Interviewer: The target is a bacterial cupin domain protein.

Target sequence: MPFIDIENMTPIEPLPGCRLRTPYGENLMLSHVDMDEGAAIPTHDHPHEQGGIVLKGKLELTIDGEARILEAGQMYIIPPNTPHKAVAVDGPAVALDVFSPVREDYAEAFNKYIPAD

Starting minibinder sequence: GKYTIDFEKIKNLTDATDTYYEIKQLREEGNIEDYERLLKEYLQYFEKYYEKNGKYPSYLSLI

Here is the predicted structure of the unmutated complex.
């Protein structure tokens, strides 16, 4: 289904404060990330190339040790296997991330939770 | 309490999300005492994992 209604999706929410909705196709995964104020994603890396844009609020994003506070409309590219972390600052934040290739563990989780009753 | 978390069964993002949703369901049912206790245990498990390993489990690398 090419048109995606993320507001009707049950999020992947393994911890309080971070909700993901990760629809995907053959080569791309879109990840809508909704973070409560102060929610933090600790430093990690993955082989998937990642791009993104802040949709709402402010996201402090640290990429390979360089930190920036990003506001709505600001974008980023994280190369494969590059350490990064994120924190929602000065309120809640929302970001849209794109991964290539598809993150299979996220795809498996997404398939389990959609559609929610 | 009579509710417990089997941390050995949490192996992936789906298991973690299921577990957290089960904990939240206790709050929805009005069982605030078990909700608060289990949420604390759940969060402490991951903090202890971090203290021991220097990182969270890979399935929590949420971006």
């Amino acid at each position: 289904m090419p048109f995606i209604d993320i507001e009707n999706m049950t999020p992947i929410e393994p911890l309080p404060g971070c909700r993901l909705r990760t629809p995907y196709g053959e080569n791309l995964m879109l990840s809508h990330v909704d973070m409560d104020e102060g929610a933090a994603i600790p430093t990690h890396d993955h082989p998937h190339e990642q791009g993104g844009i802040v949709l709402k609020g402010k996201l402090e994003l640290t990429i390979d040790g360089e930190a920036r506070i990003l506001e709505a409309g600001q974008m980023y590219i994280i190369p494969p296997n590059t350490p990064h972390k994120a924190v929602a600052v000065d309120g809640p934040a929302v970001a849209l991330d794109v991964f290539s290739p598809v993150r299979e563990d996220y795809a498996e989780a997404f398939n389990k939770y959609i559609p929610a009753d | 309490g009579k509710y417990t978390i089997d941390f050995e069964k949490i192996k992936n993002l789906t298991d973690a999300t299921d577990t957290y949703y089960e904990i939240k369901q206790l709050r929805e049912e009005g069982n605030i005492e078990d909700y608060e206790r289990l949420l604390k245990e759940y969060l402490q498990y991951f903090e202890k994992y971090y203290e021991k390993n220097g990182k969270y489990p890979s399935y929590l690398s949420l971006i």

Designer: All structures and binding effects discussed here are computed predictions rather than laboratory measurements.

Interviewer: With the starting binder as the reference, would L13I+L43F+L60A+L62W disrupt binding?

Designer: Yes, predicted binding is badly disrupted, and the variant finds no reliable pose. In the reference, the binder's L13 and L43 rest on the target from two helices, while L60 and L62 in its tail cover the target's P14. L62 also reaches the target's C18, L20 and I41. Tryptophan may be too bulky there, but any of the four mutations could be responsible.

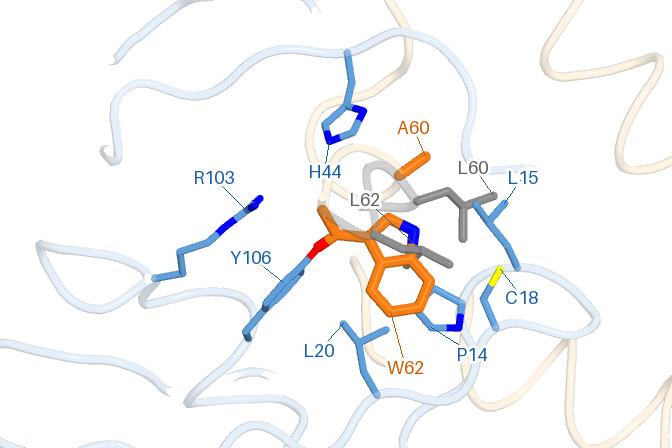
L62W and L60A near the target's P14, L15, C18 and L20, with old side chains gray, new ones orange and target residues blue. Each close-up shows one of several predicted models, with close polar atoms joined by dashes; a bond that most other predictions lack is treated as absent in the text.

Interviewer: What does Y20H do to binding?

Designer: It strengthens predicted binding and becomes the reference. The tyrosine, in the binder's first helix, lies along the target's loop from E13 to P16. Histidine keeps that packing and adds a hydrogen bond to the E13 backbone. The shorter ring probably places its polar group better for that bond.

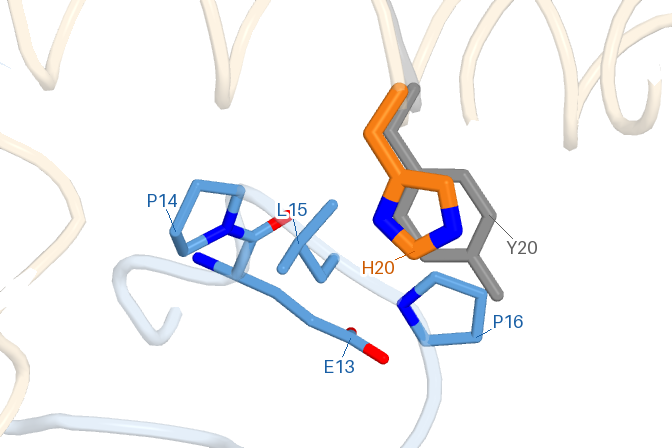
Y20H beside the target's E13, P14, L15 and P16.

Interviewer: What does Y59M+L60Q+I63V do to the binder's affinity?

Designer: It lowers predicted affinity sharply, leaving no dependable pose. All three sit in the tail. Y59 only grazes the target, but L60 covers the target's P14 and L15, and I63 nestles against its V33, I41, H84 and A86. A polar glutamine and a smaller valine could both weaken this hydrophobic packing, though I can't separate their effects.

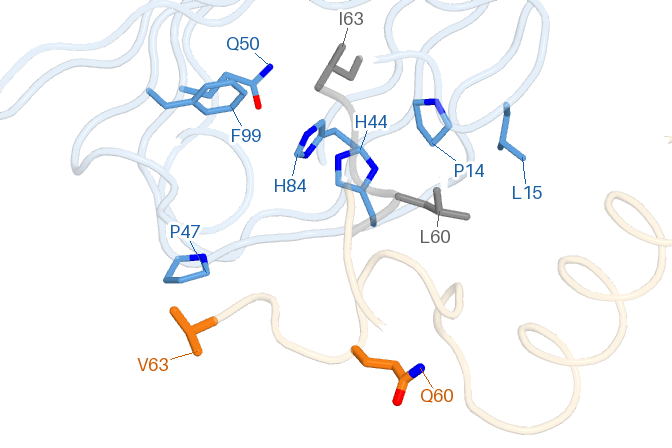
I63V and L60Q laid onto the earlier pose, near the target's P14, L15, H44 and H84.

Interviewer: How would you describe the impact of F46Y on binding?

Designer: Negligible, going by the prediction, so F46 stays. Either ring packs from the binder's second helix onto the target's L15, and the added hydroxyl appears to contribute nothing.

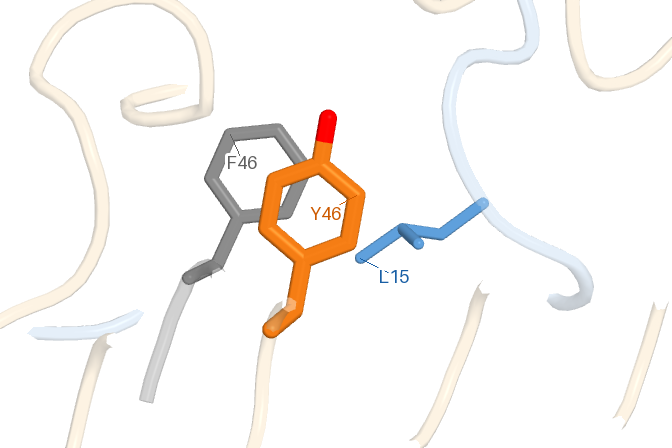
F46Y next to the target's L15.

Interviewer: True or false: the D18F variant would outperform the reference in binding the target.

Designer: False, it is predicted to fall far short, with no trustworthy pose. D18, in the first helix, forms a salt bridge with the target's K112 and hydrogen bonds with its Y113. Phenylalanine has neither a charge nor a polar tip, so it probably removes an anchor to that target helix.

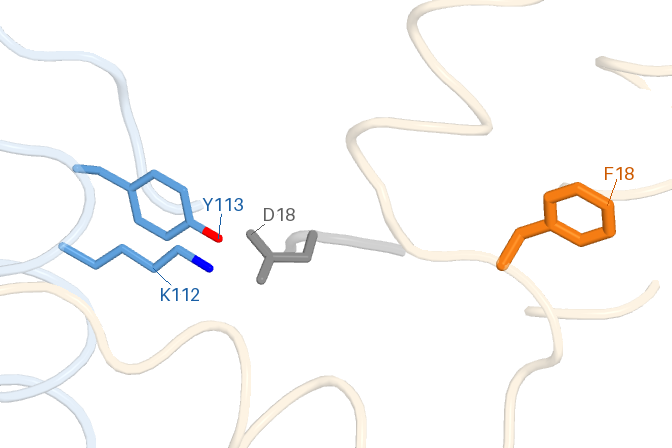
D18F laid onto the earlier pose, beside the target's K112 and Y113.

Interviewer: Would Y42F disrupt binding?

Designer: Yes, the computed binding is weaker. Phenylalanine in the second helix still packs on the target's P14 and L15, but the hydrogen bond to the P14 backbone disappears. Only a hydroxyl has been removed, which suggests that this bond helps hold the binder in place.

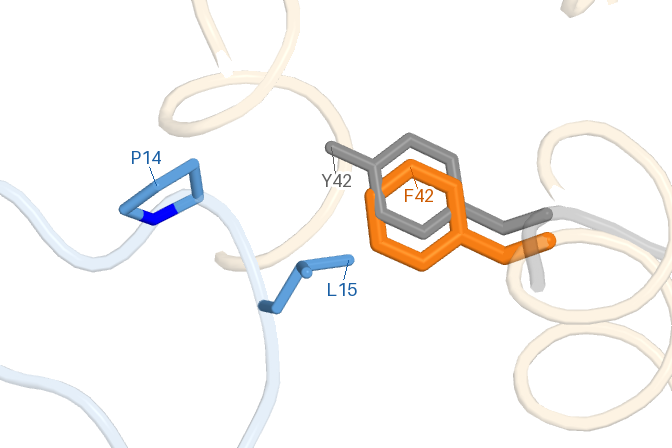
Y42F against the target's P14 and L15.

Interviewer: What does A16E do to binding?

Designer: It weakens binding in the prediction. Alanine in the first helix sits against the target's P14, whereas glutamate makes no lasting contact and the binder adopts a different pose. A long, charged side chain seems ill suited to that close, nonpolar spot.

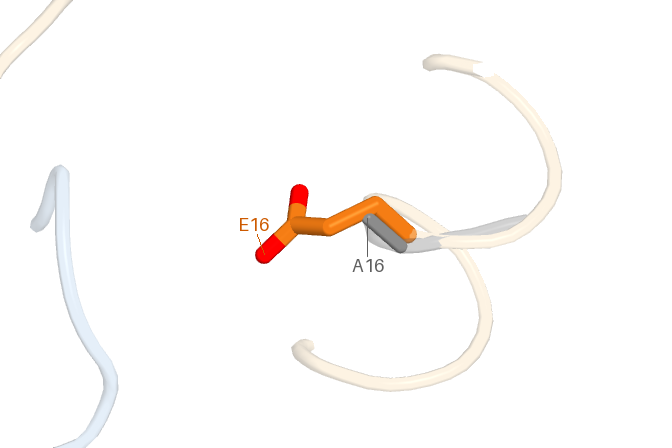
A16E, with the old binder laid onto the new pose and no target residue close enough to draw.

Interviewer: What does K24Y do to affinity?

Designer: It cuts the expected affinity steeply, and no convincing pose emerges. K24, further along the first helix, makes a salt bridge with the target's E13. Tyrosine cannot pair with that negative charge, which is the likely cost.

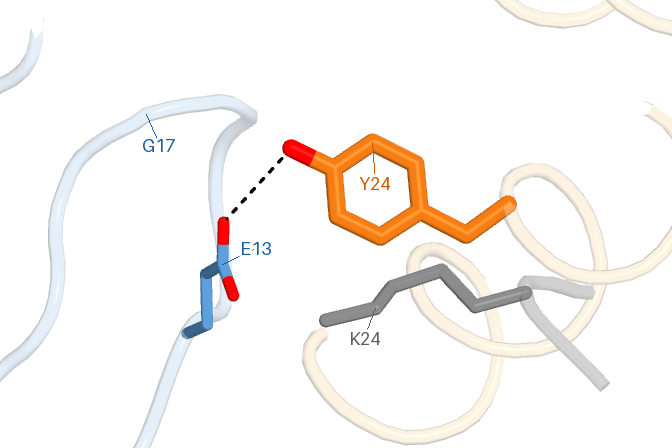
K24Y near the target's E13 and G17.

Interviewer: How would you describe the impact of Y59D?

Designer: Negative, according to the prediction, and the pose becomes uncertain. The tail's Y59 only brushes the target's D105 and Y106, so lost contacts explain little. Aspartate might be repelled by D105, but that is conjecture.

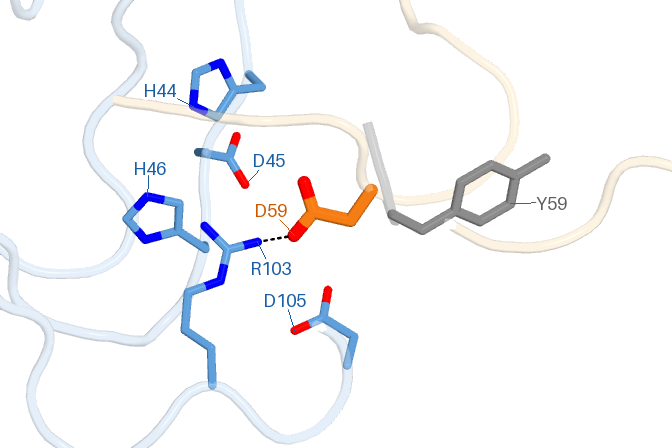
Y59D near the target's D45, H46, R103 and D105.

Interviewer: True or false: S58Q would outperform the reference.

Designer: True, it is predicted to bind better, and it becomes the reference. Serine at this tail position hardly reaches the target's R103, while the longer glutamine hydrogen bonds to the backbone of the target's D45. That new link plausibly outweighs two contacts lost elsewhere, from the binder's T14 and Y42.

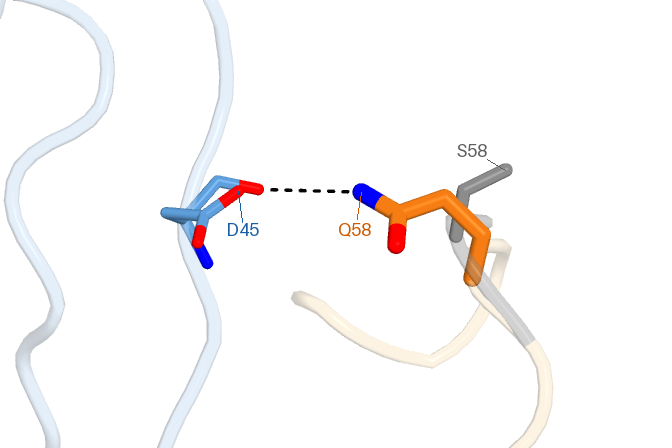
S58Q beside the target's D45.

Interviewer: Would L13F+D18N+Y21R+Y56N disrupt binding?

Designer: Yes, modelled binding declines and the pose shifts. The binder's L13 gives up its packing on the target's I12, P14, Y106 and A109, D18 its bridge to K112, and Y21 its contacts with T10, P11 and Y113. None of their replacements holds steady contact. The binder's N56 gains a hydrogen bond to the target's T43 backbone, apparently too little to offset the loosened first helix. No single mutation can be blamed.

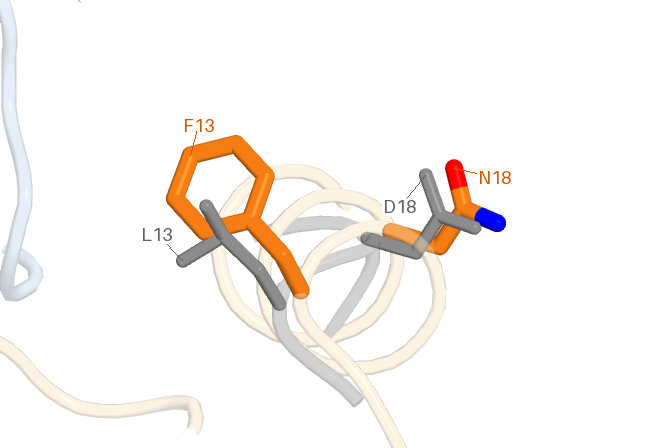
L13F and D18N, with the old binder laid onto the new pose and no target residue near enough to show.

Interviewer: What does T17V+Q25R+Y56M+Y59F do to binding?

Designer: It strengthens the computed binding, and all four are carried forward. Valine in the first helix gives up threonine's hydrogen bond to the target's E13 backbone and packs on I12, P14 and Y113, a setting that suits a nonpolar side chain. The binder's M56 keeps the contact with the target's P42 and adds a backbone hydrogen bond with T43. F59 gains a backbone hydrogen bond to the target's Y106, while position 25 has no steady contact either way. The credit belongs to the set.

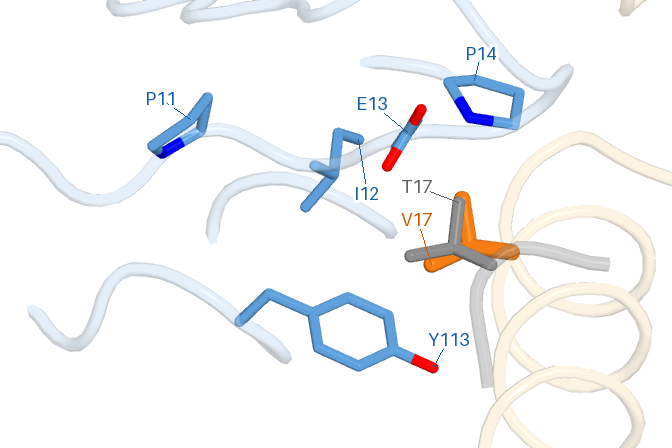
T17V among the target's I12, E13, P14 and Y113.

Interviewer: What does Y50L+M56H+Q58L+L62V do to affinity?

Designer: It lowers predicted affinity greatly. Positions 50 and 56 both lose hydrogen bonds to the target's T43, while L58 keeps glutamine's current contacts with the target's H46 and R103. V62 still touches the target's L20 and I41 and picks up Y106, but no longer reaches P14 and L15. The shorter side chain may underfill that space, although the other mutations cloud the picture.

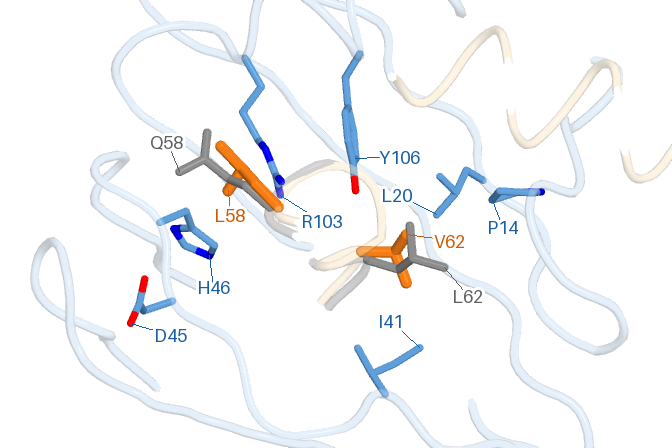
L62V and Q58L near the target's P14, L20, I41, H46 and R103.

Interviewer: How would you describe the impact of Q58P?

Designer: Negative, by the prediction. The backbone hydrogen bond to the target's R103 survives, but the packing on its H46 is lost. Proline probably lacks glutamine's reach, and its ring may also constrain the tail.

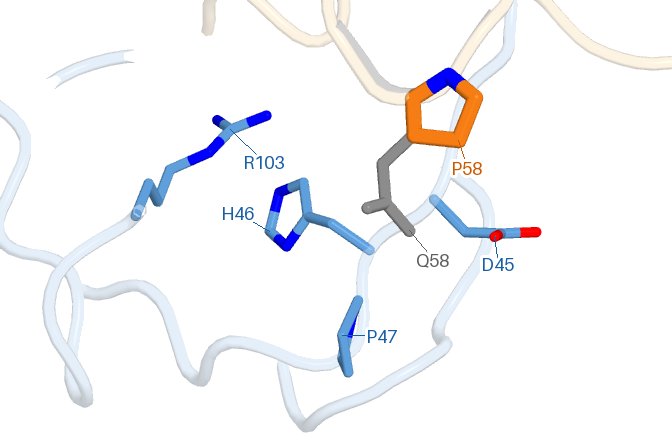
Q58P near the target's D45, H46, P47 and R103.

Interviewer: True or false: K24R would outperform the reference.

Designer: False, the two are predicted to tie, and lysine stays. Arginine keeps the salt bridge with the target's E13. Set beside the tyrosine result, this suggests that the positive charge matters more than which residue supplies it.

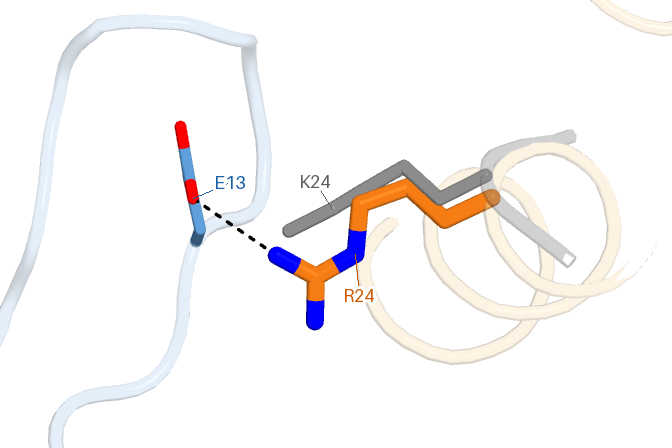
K24R facing the target's E13.

Interviewer: Would N12S+H20Y+M56Y disrupt binding?

Designer: Yes, it is expected to bind less well. Position 12, just before the first helix, loses only a glancing contact with the target's D105, and Y56 keeps methionine's contacts. Y20 touches more of the target's loop than histidine does, but forfeits the hydrogen bond to the E13 backbone. That fits the earlier advantage of Y20H, though this trial does not isolate it.

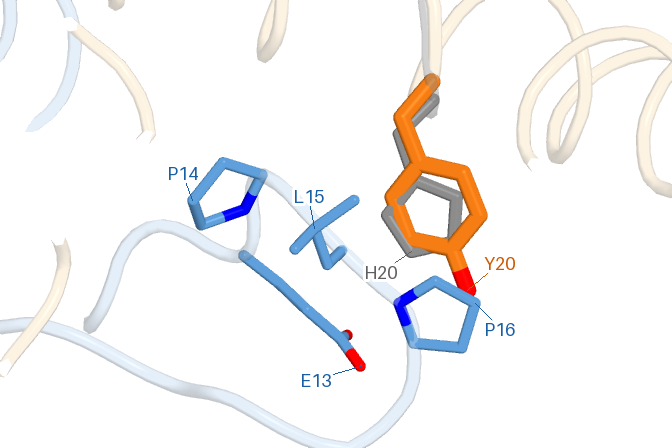
H20Y along the target's E13, P14, L15 and P16.

Interviewer: What does N12T+Y21D+Y50A do to binding?

Designer: It strengthens predicted binding considerably and becomes the reference. Surprisingly, all three positions lose contacts. T12 no longer grazes the target's D105, D21 lets go of its E13 and Y113, and A50 loses T43 and only skims P42. Meanwhile, the binder's T14 gains packing on the target's A109 and Y113, plus a backbone hydrogen bond to Y113. Removing two large rings may let the helices settle better, but the contacts don't fully explain the gain or single out a mutation.

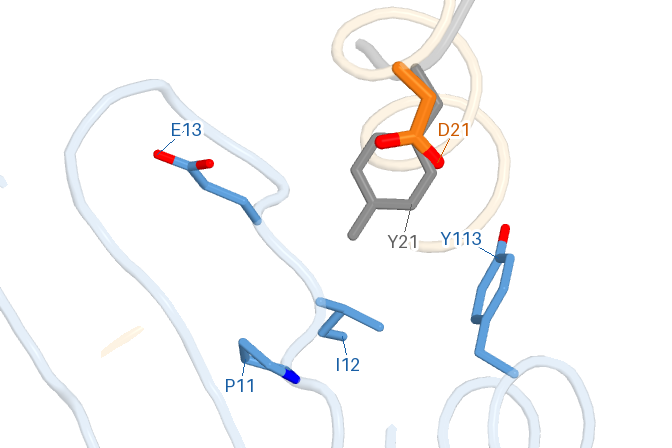
Y21D near the target's P11, I12, E13 and Y113.

Interviewer: What does L39F+Y42D+L62R+I63V do to affinity?

Designer: It lowers the computed affinity drastically, with no credible pose. In the reference, the binder's L39 and Y42 pack on the target's P16, and Y42 bonds to its P14 backbone. L62 and I63 lie among largely hydrophobic target residues, including L20, V33, M35 and I41. Charges at 42 and 62 would suit those surroundings poorly, though the four mutations are judged only together.

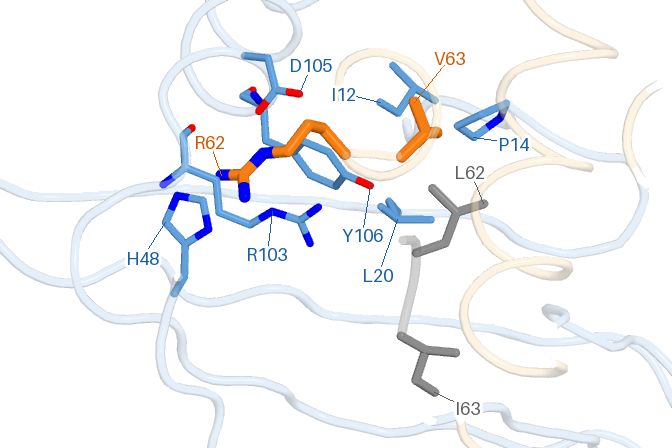
L62R and I63V laid onto the earlier pose, near the target's P14, L20, R103 and Y106.

Interviewer: Which design comes out best overall?

Designer: The one carrying N12T+T17V+Y20H+Y21D+Q25R+Y50A+Y56M+S58Q+Y59F. It has a confident modelled interface and is predicted to bind far better than the starting binder.

Its sequence is: GKYTIDFEKIKTLTDAVDTHDEIKRLREEGNIEDYERLLKEYLQYFEKYAEKNGKMPQFLSLI

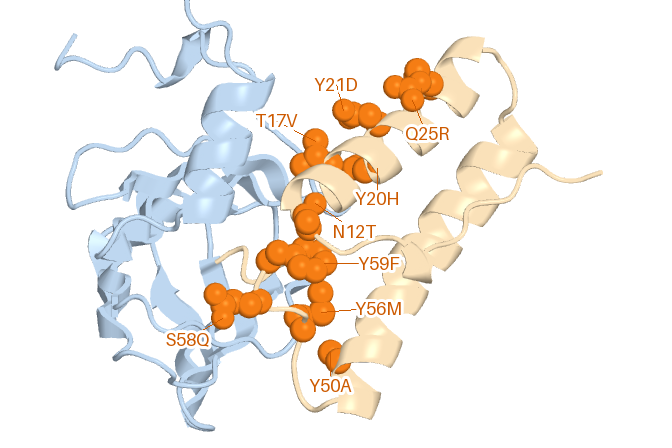
The final complex, with the target pale blue, the binder pale orange and side chains that differ from the start as orange spheres.

Interviewer: What does this target want from a binder?

Designer: The predictions favor nonpolar cover for the target's loop from I12 to P16, supplied by the binder's L13, a small A16, V17, L39, L43, an aromatic ring at 46 and L60. They also favor hydrogen bonds to that loop's backbone from H20 and the Y42 hydroxyl. Two charge pairs appear important: the binder's D18 with the target's K112, and lysine or arginine at 24 with the target's E13.

In the tail, they favor glutamine at 58 and an uncharged ring at 59. L62 and I63 fill a hydrophobic pocket while the tail's backbone bonds to the target's H44, H84, R103 and Y106. Every variant altering 62 or 63 fares far worse, though always alongside other mutations.

The changes to avoid, on these predictions, are aromatic replacements for either salt bridge, acidic residues at 16 or 59, proline at 58 and removal of the Y42 hydroxyl. The tyrosines at 21 and 50 seem dispensable, so a residue that touches the target is not necessarily helping.